Biochemist: The target is a bacterial mobilisation domain-containing protein from Prevotellaceae: MKEDRRTNRINLHLNNREMELFKAKAKNYRQMSAMIREAVAQFDDIGTVKRIESLNNLADLITNFNHEISKQGGNLNQITKRANELIYQSELNETYYKEVFLPQILLLQKTMKEIKKQQADIFKKLLNI

The starting minibinder is: MDYFDFDELFDRIERLIDRLEGRRDGSGPEIRRFREAVRDLREMFRDQQKEEEMLRELQRRYR

Predicted starting complex, target first:
Amino acid sequence: MKEDRRTNRINLHLNNREMELFKAKAKNYRQMSAMIREAVAQFDDIGTVKRIESLNNLADLITNFNHEISKQGGNLNQITKRANELIYQSELNETYYKEVFLPQILLLQKTMKEIKKQQADIFKKLLNI
Amino acid sequence: MDYFDFDELFDRIERLIDRLEGRRDGSGPEIRRFREAVRDLREMFRDQQKEEEMLRELQRRYR
């Protein structure tokens, strides 16, 4: 009987957004404190699994990014070598620079922006777990 | 390892841009834009390397 009494209290300050989330999660509980106690009791299992999944997804994304960036880097390296040969042996023309070299720089920039966006989405999931 | 290769690639591209500017054939504005694009790309790559290091630290913490 006496070991079953709830005699400890915590204070938790919430902004309006956090308060609305707590209210929503507590809808099917008799009291908000009951929802919180159950959520804490289950926290390690759910949080750990979701965090591991998010870290694995991010590691996979970075692995795929490194593979893609190496391929594009290799292409750019060959294009750079060709440009240096053209300068040495014959005049490098504006068409090669504008239609071969520059588009490869822009493609690599686009690839990095896309990966950056995907990383940000995964990092948001890590923070919201 | 892979990061070392990309630093040398960016150095090689910068040297090519220097040769293009040395030609002085009226292409100056386009070559400056190209140099800025290359430098922006190099900074994006450095930023990505920092985020990869951050991920590896997080993985060590949650293993």
């Amino acid at each position: 009987m006496k070991e079953d009494r709830r005699t400890n209290r915590i204070n938790l300050h919430l902004n309006n957004r956090e308060m609305e989330l707590f209210k929503a999660k507590a809808k099917n509980y008799r009291q908000m404190s009951a929802m919180i106690r159950e959520a804490v009791a289950q926290f390690d299992d759910i949080g750990t699994v979701k965090r591991i999944e998010s870290l694995n997804n991010l590691a996979d994304l970075i692995t795929n990014f490194n593979h893609e960036i190496s391929k594009q880097g290799g292409n750019l390296n060959q294009i750079t070598k060709r440009a240096n040969e053209l300068i040495y042996q014959s005049e490098l023309n504006e068409t090669y620079y504008k239609e071969v070299f520059l588009p490869q720089i822009l493609l690599l920039q686009k690839t990095m922006k896309e990966i950056k966006k995907q990383q940000a989405d995964i990092f948001k999931k890590l923070l919201n777990i | 390892m892979d990061y070392f290769d990309f630093d040398e690639l960016f150095d090689r591209i910068e040297r090519l841009i220097d040769r293009l500017e040395g030609r002085r054939d009226g292409s100056g504005p386009e070559i400056r834009r190209f140099r800025e694009a290359v430098r922006d790309l190099r900074e994006m790559f450095r930023d990505q390397q920092k985020e990869e290091e951050m991920l590896r630290e997080l993985q060590r913490r949650y293993r």

Structural biologist: Every structure and binding outcome here is computed, not measured.

Biochemist: In the binder, Ile13 on helix 1 touches target Leu76 and Phe101. Glu30 on helix 2 has a salt bridge to target Lys98, a backbone hydrogen bond to Tyr97 and a like-charged neighbour in Glu94. Is Ile13Asp/Glu30Leu bad news for predicted binding?

Structural biologist: Yes, very bad news, and the mutant cannot be placed reliably on the target. Burying a charge among hydrophobic residues is a plausible cause, but the mutations aren't separated. The starting design remains the incumbent, our best so far.

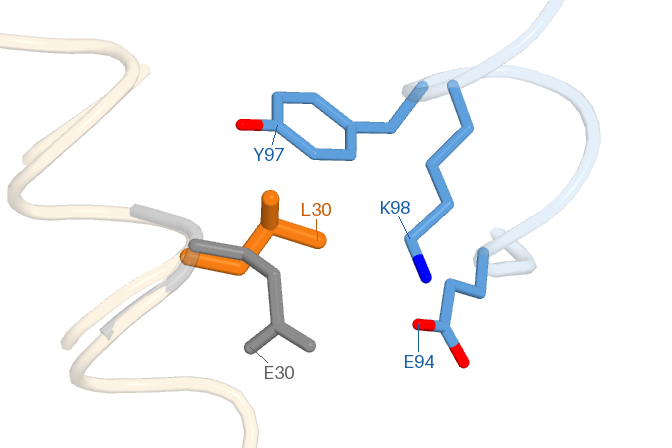
Glu30Leu is laid onto the earlier pose, with the old side chain gray, the new one orange, and target Glu94, Tyr97 and Lys98 blue. Dashes in these pictures mark polar contacts in a single prediction; some don't hold up in repeat predictions, and the text doesn't count them.

Biochemist: Binder Tyr3 sits in a loop with no lasting target contact. Does Tyr3Phe make this a weaker binder?

Structural biologist: No, predicted binding is about unchanged. Phe3 also finds no consistent partner, so the hydroxyl probably matters little. The incumbent stays.

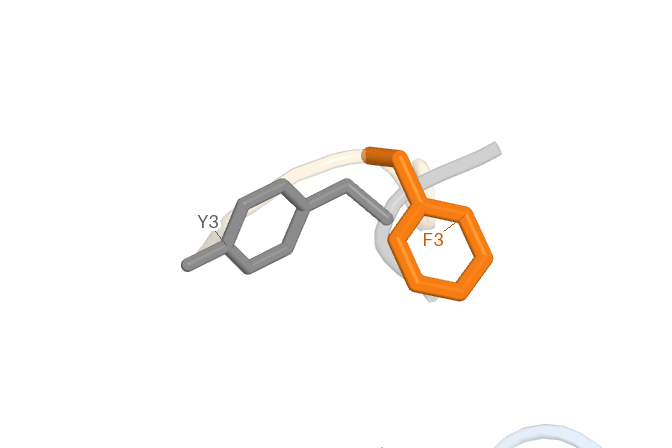
Tyr3Phe is shown with no target residue close enough to draw.

Biochemist: On binder helix 2, Met44 lies against target Met112 and Lys113, while Glu52 touches target Ile62 and hydrogen-bonds to Asn66. Hypothetically, would Met44Ser/Glu52Val make binding worse or better?

Structural biologist: Far worse in the prediction, with no dependable arrangement of the complex. Serine may give up methionine's packing, and valine suits helices poorly, so either could be responsible.

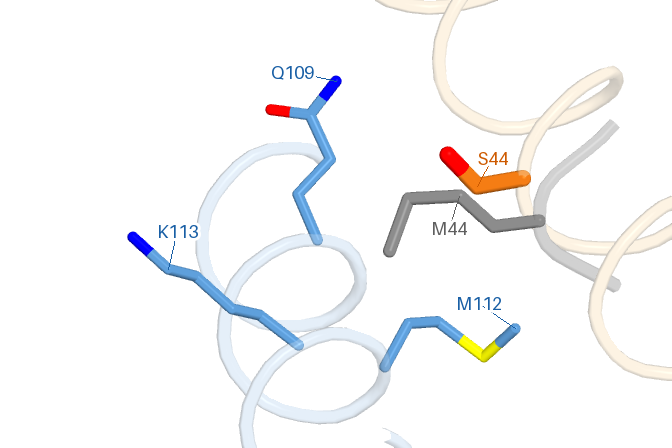
Met44Ser is shown with target Gln109, Met112 and Lys113.

Biochemist: Glu52Leu/Leu58Ile replaces that same glutamate, along with a helix 2 leucine that touches target Leu55. Does it make the binder stick better?

Structural biologist: No, predicted binding is much worse, and the placement is too uncertain to read contacts. A leucine side chain cannot hydrogen-bond to target Asn66, which may contribute, though Leu58Ile could matter too.

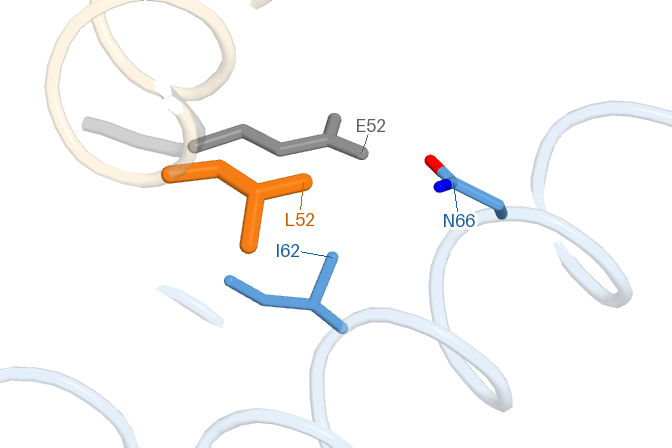
Glu52Leu is laid onto the earlier pose beside target Ile62 and Asn66.

Biochemist: Also on binder helix 2, Phe34 meets target Tyr97, Phe101, Leu102 and Ile105, and Leu41 meets target Leu108, Gln109 and Met112. Is Phe34Trp/Leu41Tyr bad news?

Structural biologist: Yes, binding is predicted to weaken, and no trustworthy pose emerges. Both side chains grow, so I suspect crowding at one site or both.

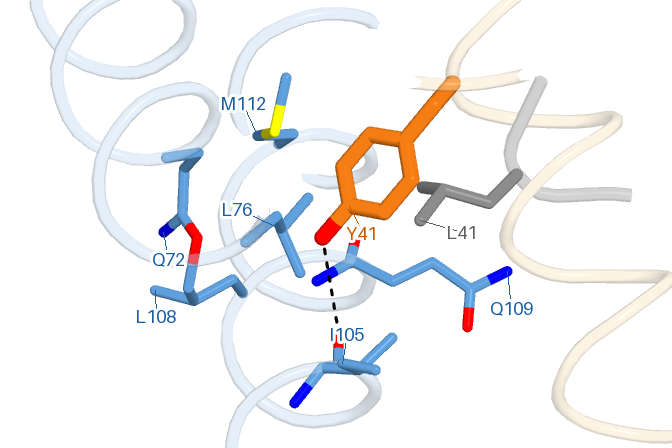
Leu41Tyr is shown with target Gln72, Leu76, Ile105, Leu108, Gln109 and Met112.

Biochemist: Binder Leu20, on helix 1, only grazes target Ile87 and Leu92. Binder Gln48, on helix 2, touches target Phe65 and hydrogen-bonds to Gln119. Does Leu20Tyr/Gln48Tyr make a weaker binder?

Structural biologist: No, a stronger one by prediction, and it becomes the incumbent. Tyr20 rests against target Leu92, Asn93, Glu94 and Tyr97, hydrogen-bonding to Glu94's backbone. Tyr48 reaches target Phe65, Ile69, Met112, Ile115 and Gln119, and hydrogen-bonds to Asn66. Each tyrosine seems to fill spare room while offering a polar tip, but neither can take sole credit.

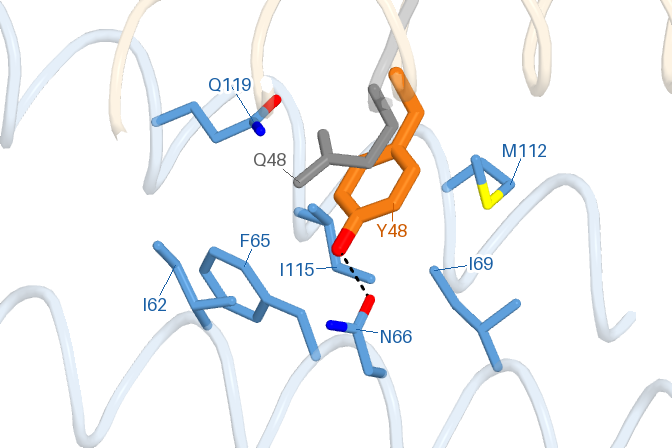
Gln48Tyr is shown with target Phe65, Asn66, Ile69, Met112, Ile115 and Gln119.

Biochemist: Binder Arg19, on helix 1, hydrogen-bonds to target Asn84 and touches Ile87. Binder Leu41 now lies against target Ile105, Leu108 and Gln109. Would Arg19Ala/Leu41Asn bind worse or better?

Structural biologist: Much worse, as modelled. Ala19 hardly reaches target Ile87. Asn41 still touches target Leu108 and Gln109, and hydrogen-bonds to the backbone of Ile105 and Gln109. Those bonds may not repay burying a polar group, though losing the arginine could also hurt.

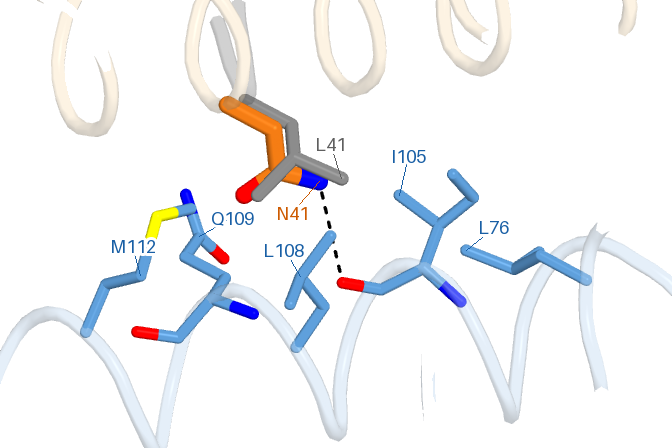
Leu41Asn is shown with target Leu76, Ile105, Leu108, Gln109 and Met112.

Biochemist: Binder Ala37, on helix 2, hydrogen-bonds through its backbone to target Gln109. In your view, does Ala37Asn make the binder stick better?

Structural biologist: No, predicted binding falls sharply. Without a credible pose, contacts cannot explain it, but there may be room for only a small side chain here.

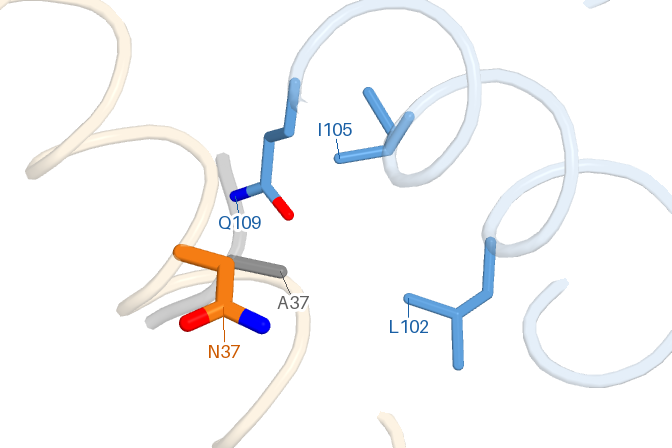
Ala37Asn is laid onto the earlier pose near target Leu102, Ile105 and Gln109.

Biochemist: Binder Glu52 still contacts target Ile62 and Asn66, and further along helix 2, Gln59 touches target Leu55 and Leu58. Is Glu52Arg/Gln59Met bad news?

Structural biologist: No, it's good news for predicted binding, and this is the new incumbent. Arg52 keeps the contact with target Ile62 and the hydrogen bond to Asn66. Met59 touches the same target leucines and adds Ala59 and Leu126. Methionine plausibly suits that oily patch better than an amide, although the charge reversal may help too.

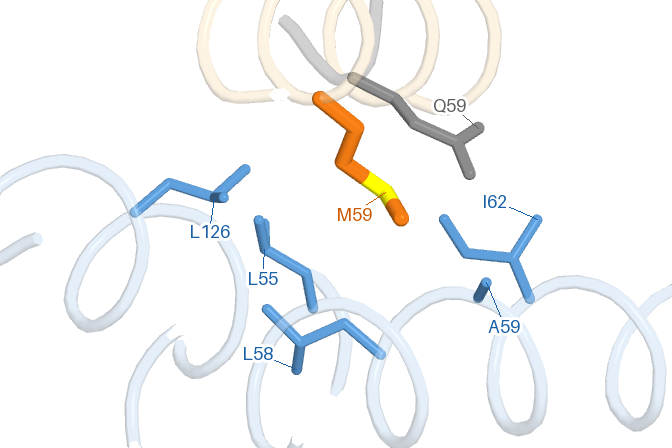
Gln59Met is shown with target Leu55, Leu58, Ala59, Ile62 and Leu126.

Biochemist: Binder Phe4, in a loop, covers target Ser70, Gly73, Gly74 and Asn77. Binder Glu51, on helix 2, forms a salt bridge with target Lys116 and a hydrogen bond with Gln119. Does Phe4Tyr/Glu51Gln make a weaker binder?

Structural biologist: Yes, weaker in the prediction. Tyr4 retains only target Gly73 and Asn77, and Gln51 simply leans on target Gln119. Either the reduced loop packing or the lost polar interactions could account for it.

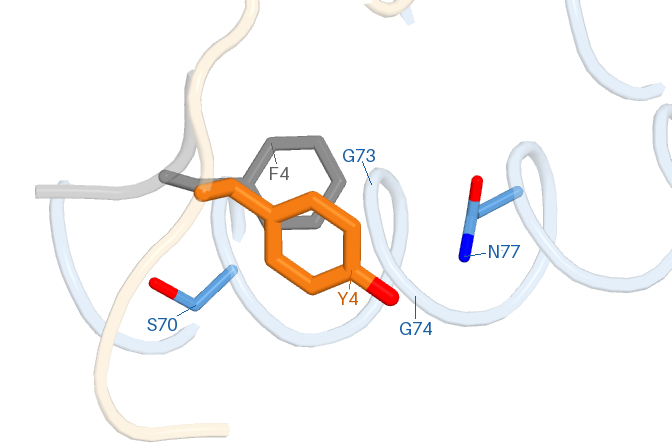
Phe4Tyr is shown with target Ser70, Gly73, Gly74 and Asn77.

Biochemist: Binder Tyr48 sits among target Phe65, Ile69, Met112, Ile115 and Gln119, hydrogen-bonded to Asn66. Hypothetically, would Tyr48Trp be worse or better?

Structural biologist: Neither, by prediction, so tyrosine stays. Trp48 touches target Asn66, Ile69 and Met112 and hydrogen-bonds to Gln119. Another aromatic with a polar group apparently does a comparable job.

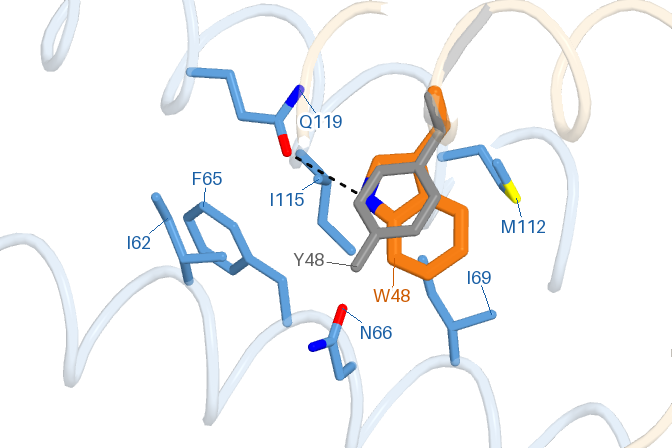
Tyr48Trp is shown with target Phe65, Asn66, Ile69, Met112, Ile115 and Gln119.

Biochemist: Glu51Gln alone removes the binder's charge facing target Lys116 and Gln119. Does it make the binder stick better?

Structural biologist: No, it makes predicted binding worse. Gln51 touches target Gln119 and Phe123, but the salt bridge and hydrogen bond are gone. That suggests the carboxylate is useful, and that this mutation could explain the decline with Phe4Tyr/Glu51Gln.

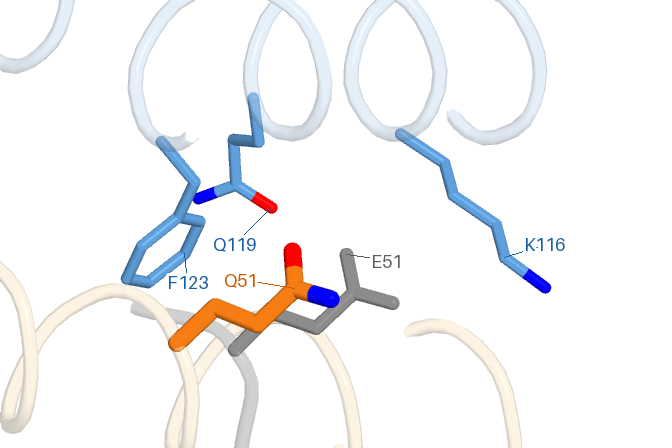
Glu51Gln is shown with target Lys116, Gln119 and Phe123.

Biochemist: Binder Phe45, on helix 2, presses against target Ile69 and Met112. Is Phe45Val bad news?

Structural biologist: No, it's good news: computed binding improves, and the mutant becomes the incumbent. Val45 touches only target Met112, so the contacts don't explain the gain. Perhaps a smaller side chain lets the helices settle together more comfortably.

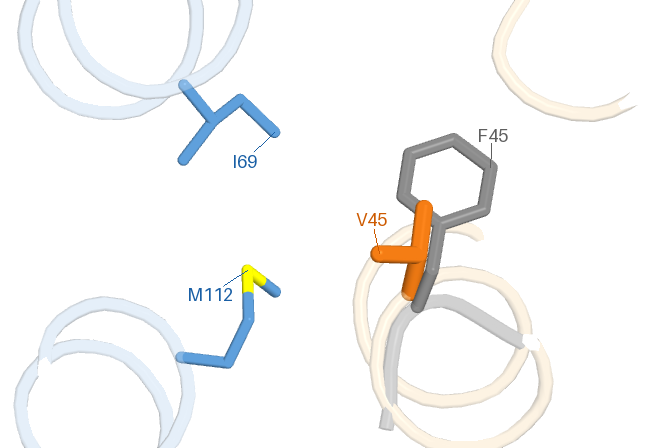
Phe45Val is shown with target Ile69 and Met112.

Biochemist: Binder Arg23, on helix 1, touches target Ile87 and hydrogen-bonds to its backbone and to Ser90. Binder Tyr48 still occupies its patch around target Ile69 and Met112. Does Arg23Ile/Tyr48Asn weaken binding?

Structural biologist: No, predicted binding is roughly unchanged, and the incumbent stays. Ile23 just brushes target Tyr97, while Asn48 touches target Phe65 and hydrogen-bonds to Asn66 and Gln119. The binder shifts and helix 1 trades contacts, which may offset the losses.

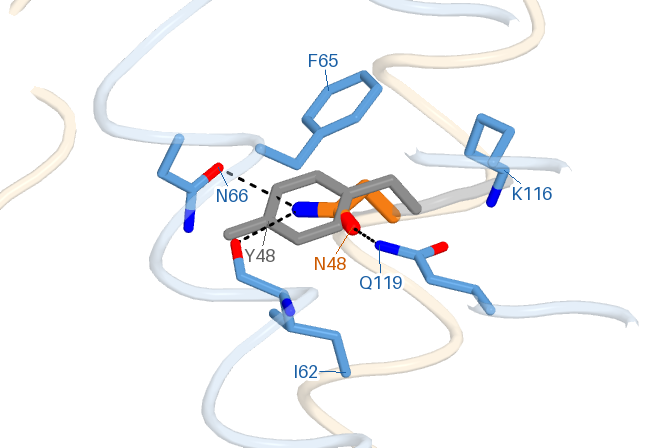
Tyr48Asn is shown with the old binder laid onto the new pose, near target Phe65, Asn66 and Gln119.

Biochemist: Binder Phe34 now touches target Tyr97, Phe101 and Ile105. Would Phe34Trp alone be worse or better?

Structural biologist: Neither, as modelled, so phenylalanine stays. Trp34 keeps target Tyr97 and Phe101 but loses Ile105. This tolerance points to Leu41Tyr as the trouble in the earlier pair, though the binder has changed since.

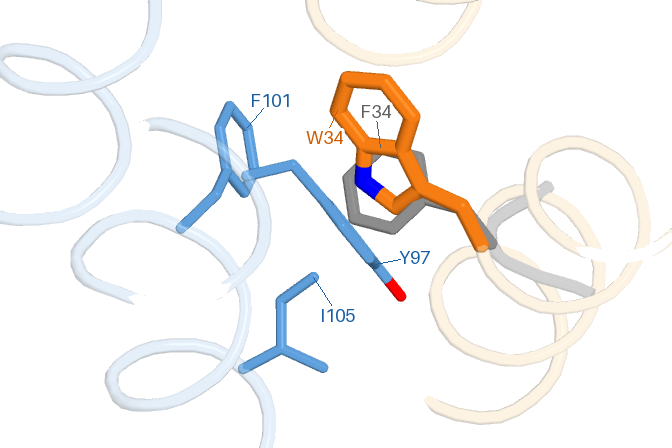
Phe34Trp is shown with target Tyr97, Phe101 and Ile105.

Biochemist: Leu41Phe/Tyr48Ala enlarges the binder residue against target Ile105, Leu108 and Gln109, and removes the ring beside target Ile69 and Met112. Does it stick better?

Structural biologist: No, it is predicted to bind far worse, with no well-defined complex. Crowding at binder position 41, a cavity at 48, or both could be to blame.

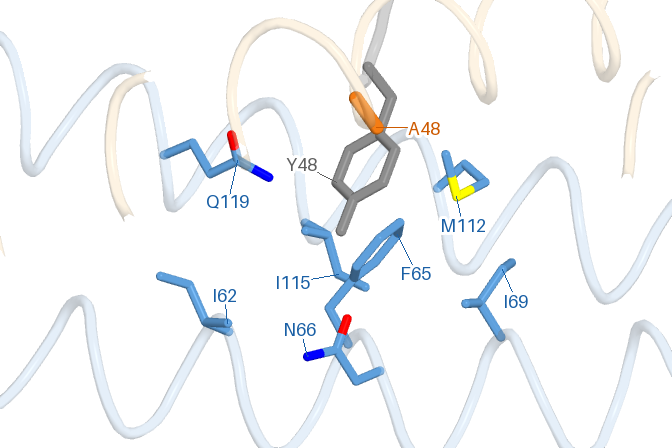
Tyr48Ala is shown with target Phe65, Asn66, Ile69, Met112, Ile115 and Gln119.

Biochemist: Leu41Ile changes only the branching of that side chain facing target Ile105, Leu108 and Gln109. Is it bad news?

Structural biologist: Yes, very bad news for predicted binding. Ile41 touches the same residues, but binder Glu51 loses its links to target Lys116 and Gln119, and binder Leu55 also parts from Gln119. Branching next to the backbone may disturb how helix 2 sits, so shape seems to matter as well as hydrophobicity.

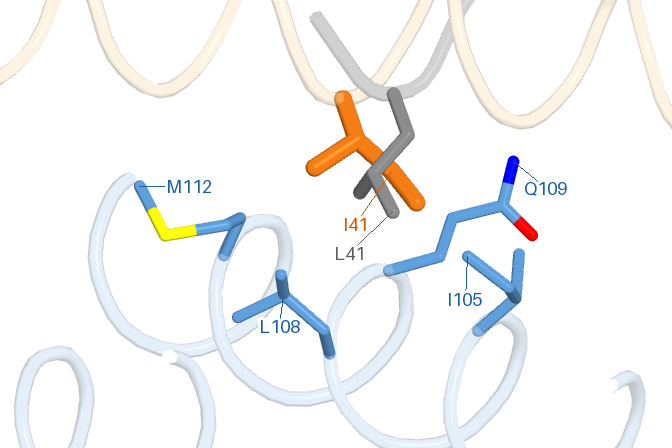
Leu41Ile is shown with target Ile105, Leu108, Gln109 and Met112.

Biochemist: Binder Asp40, on helix 2, has no persistent partner on the target. Does Asp40Glu make a weaker binder?

Structural biologist: No, a stronger one in the prediction, and it becomes the incumbent. Glu40 only skims target Gln109, while binder Tyr48 loses target Phe65 and binder Glu51 loses its salt bridge. Contacts don't account for the gain, but glutamate's greater helix preference might.

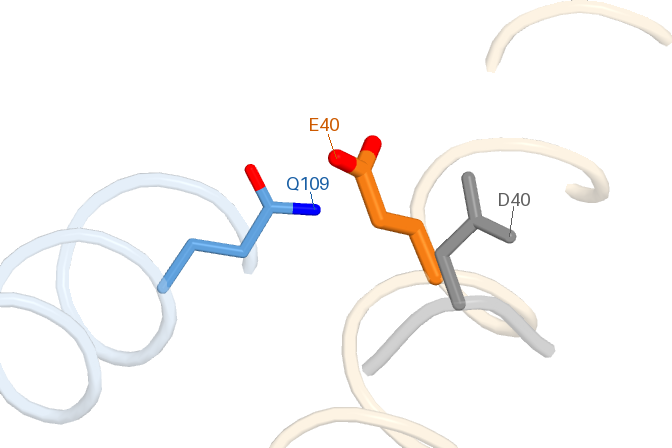
Asp40Glu is shown with target Gln109.

Biochemist: Binder Tyr48 now rests on target Ile69, Met112, Ile115 and Gln119. Hypothetically, would Tyr48Asn alone make binding worse or better?

Structural biologist: Worse, by prediction. The binder shifts, and Asn48 again touches target Phe65 and hydrogen-bonds to Asn66 and Gln119. Losing the ring's packing probably costs something. Since this mutation is tolerated alongside Arg23Ile in the previous incumbent, that cost appears to depend on the rest of the binder.

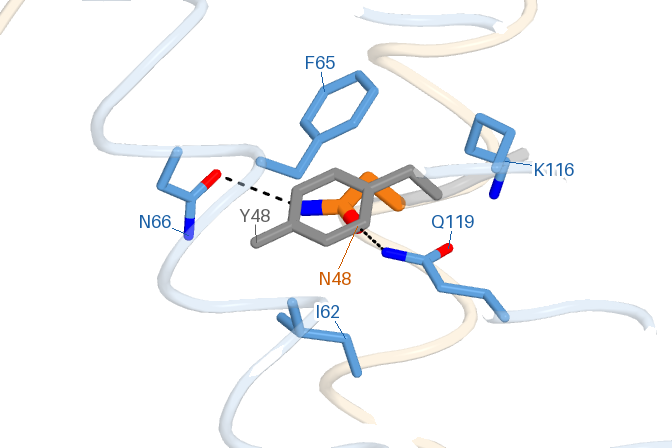
Tyr48Asn is shown with the old binder laid onto the new pose, beside target Ile62, Phe65, Asn66, Lys116 and Gln119.

Biochemist: Which design is best overall?

Structural biologist: The one carrying Leu20Tyr/Asp40Glu/Phe45Val/Gln48Tyr/Glu52Arg/Gln59Met. It is predicted to bind far better than the starting design, with a confidently modelled interface. Its sequence is: MDYFDFDELFDRIERLIDRYEGRRDGSGPEIRRFREAVRELREMVRDYQKEREMLRELMRRYR

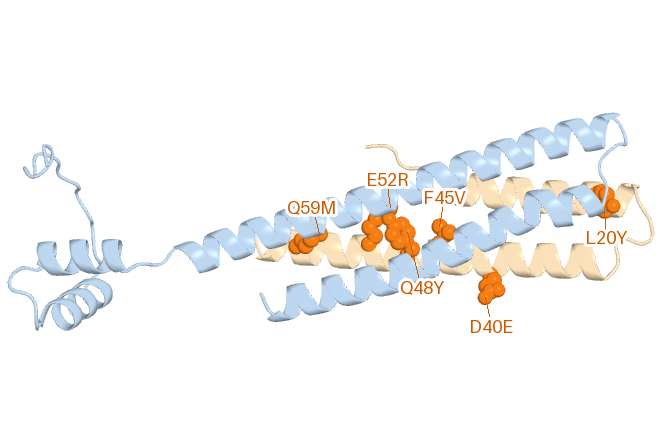
The whole final complex is shown with the target pale blue, the binder pale orange, and side chains that differ from the start as orange spheres.

Biochemist: So what does this target want from a binder?

Structural biologist: The predictions favor two helices presenting a long hydrophobic face edged with hydrogen bonds. On binder helix 1, Phe6, Leu9, Ile13 and Leu16 form that face, while Arg12 and Arg19 bond to target Asn77 and Asn84. On binder helix 2, Phe34, Val38, Leu41, Met44 and Leu55 follow the target from Tyr97 to Phe123.

Within the binder, they favor leucine specifically at 41, a small alanine at 37, valine over phenylalanine at 45, and glutamate at 40 and 51, although the salt bridge from 51 seems dispensable. Aromatics suit 34 and 48, with no gain from tryptophan. Tyr20, Arg52 and Met59 fit their surroundings, but their support comes only from paired mutations.

They disfavor asparagine at binder position 37, glutamine at 51, and even isoleucine at 41. With less certainty, because the evidence comes from pairs, they also argue against a charge at 13, very small residues at 44 or 48, and purely hydrophobic side chains at 52.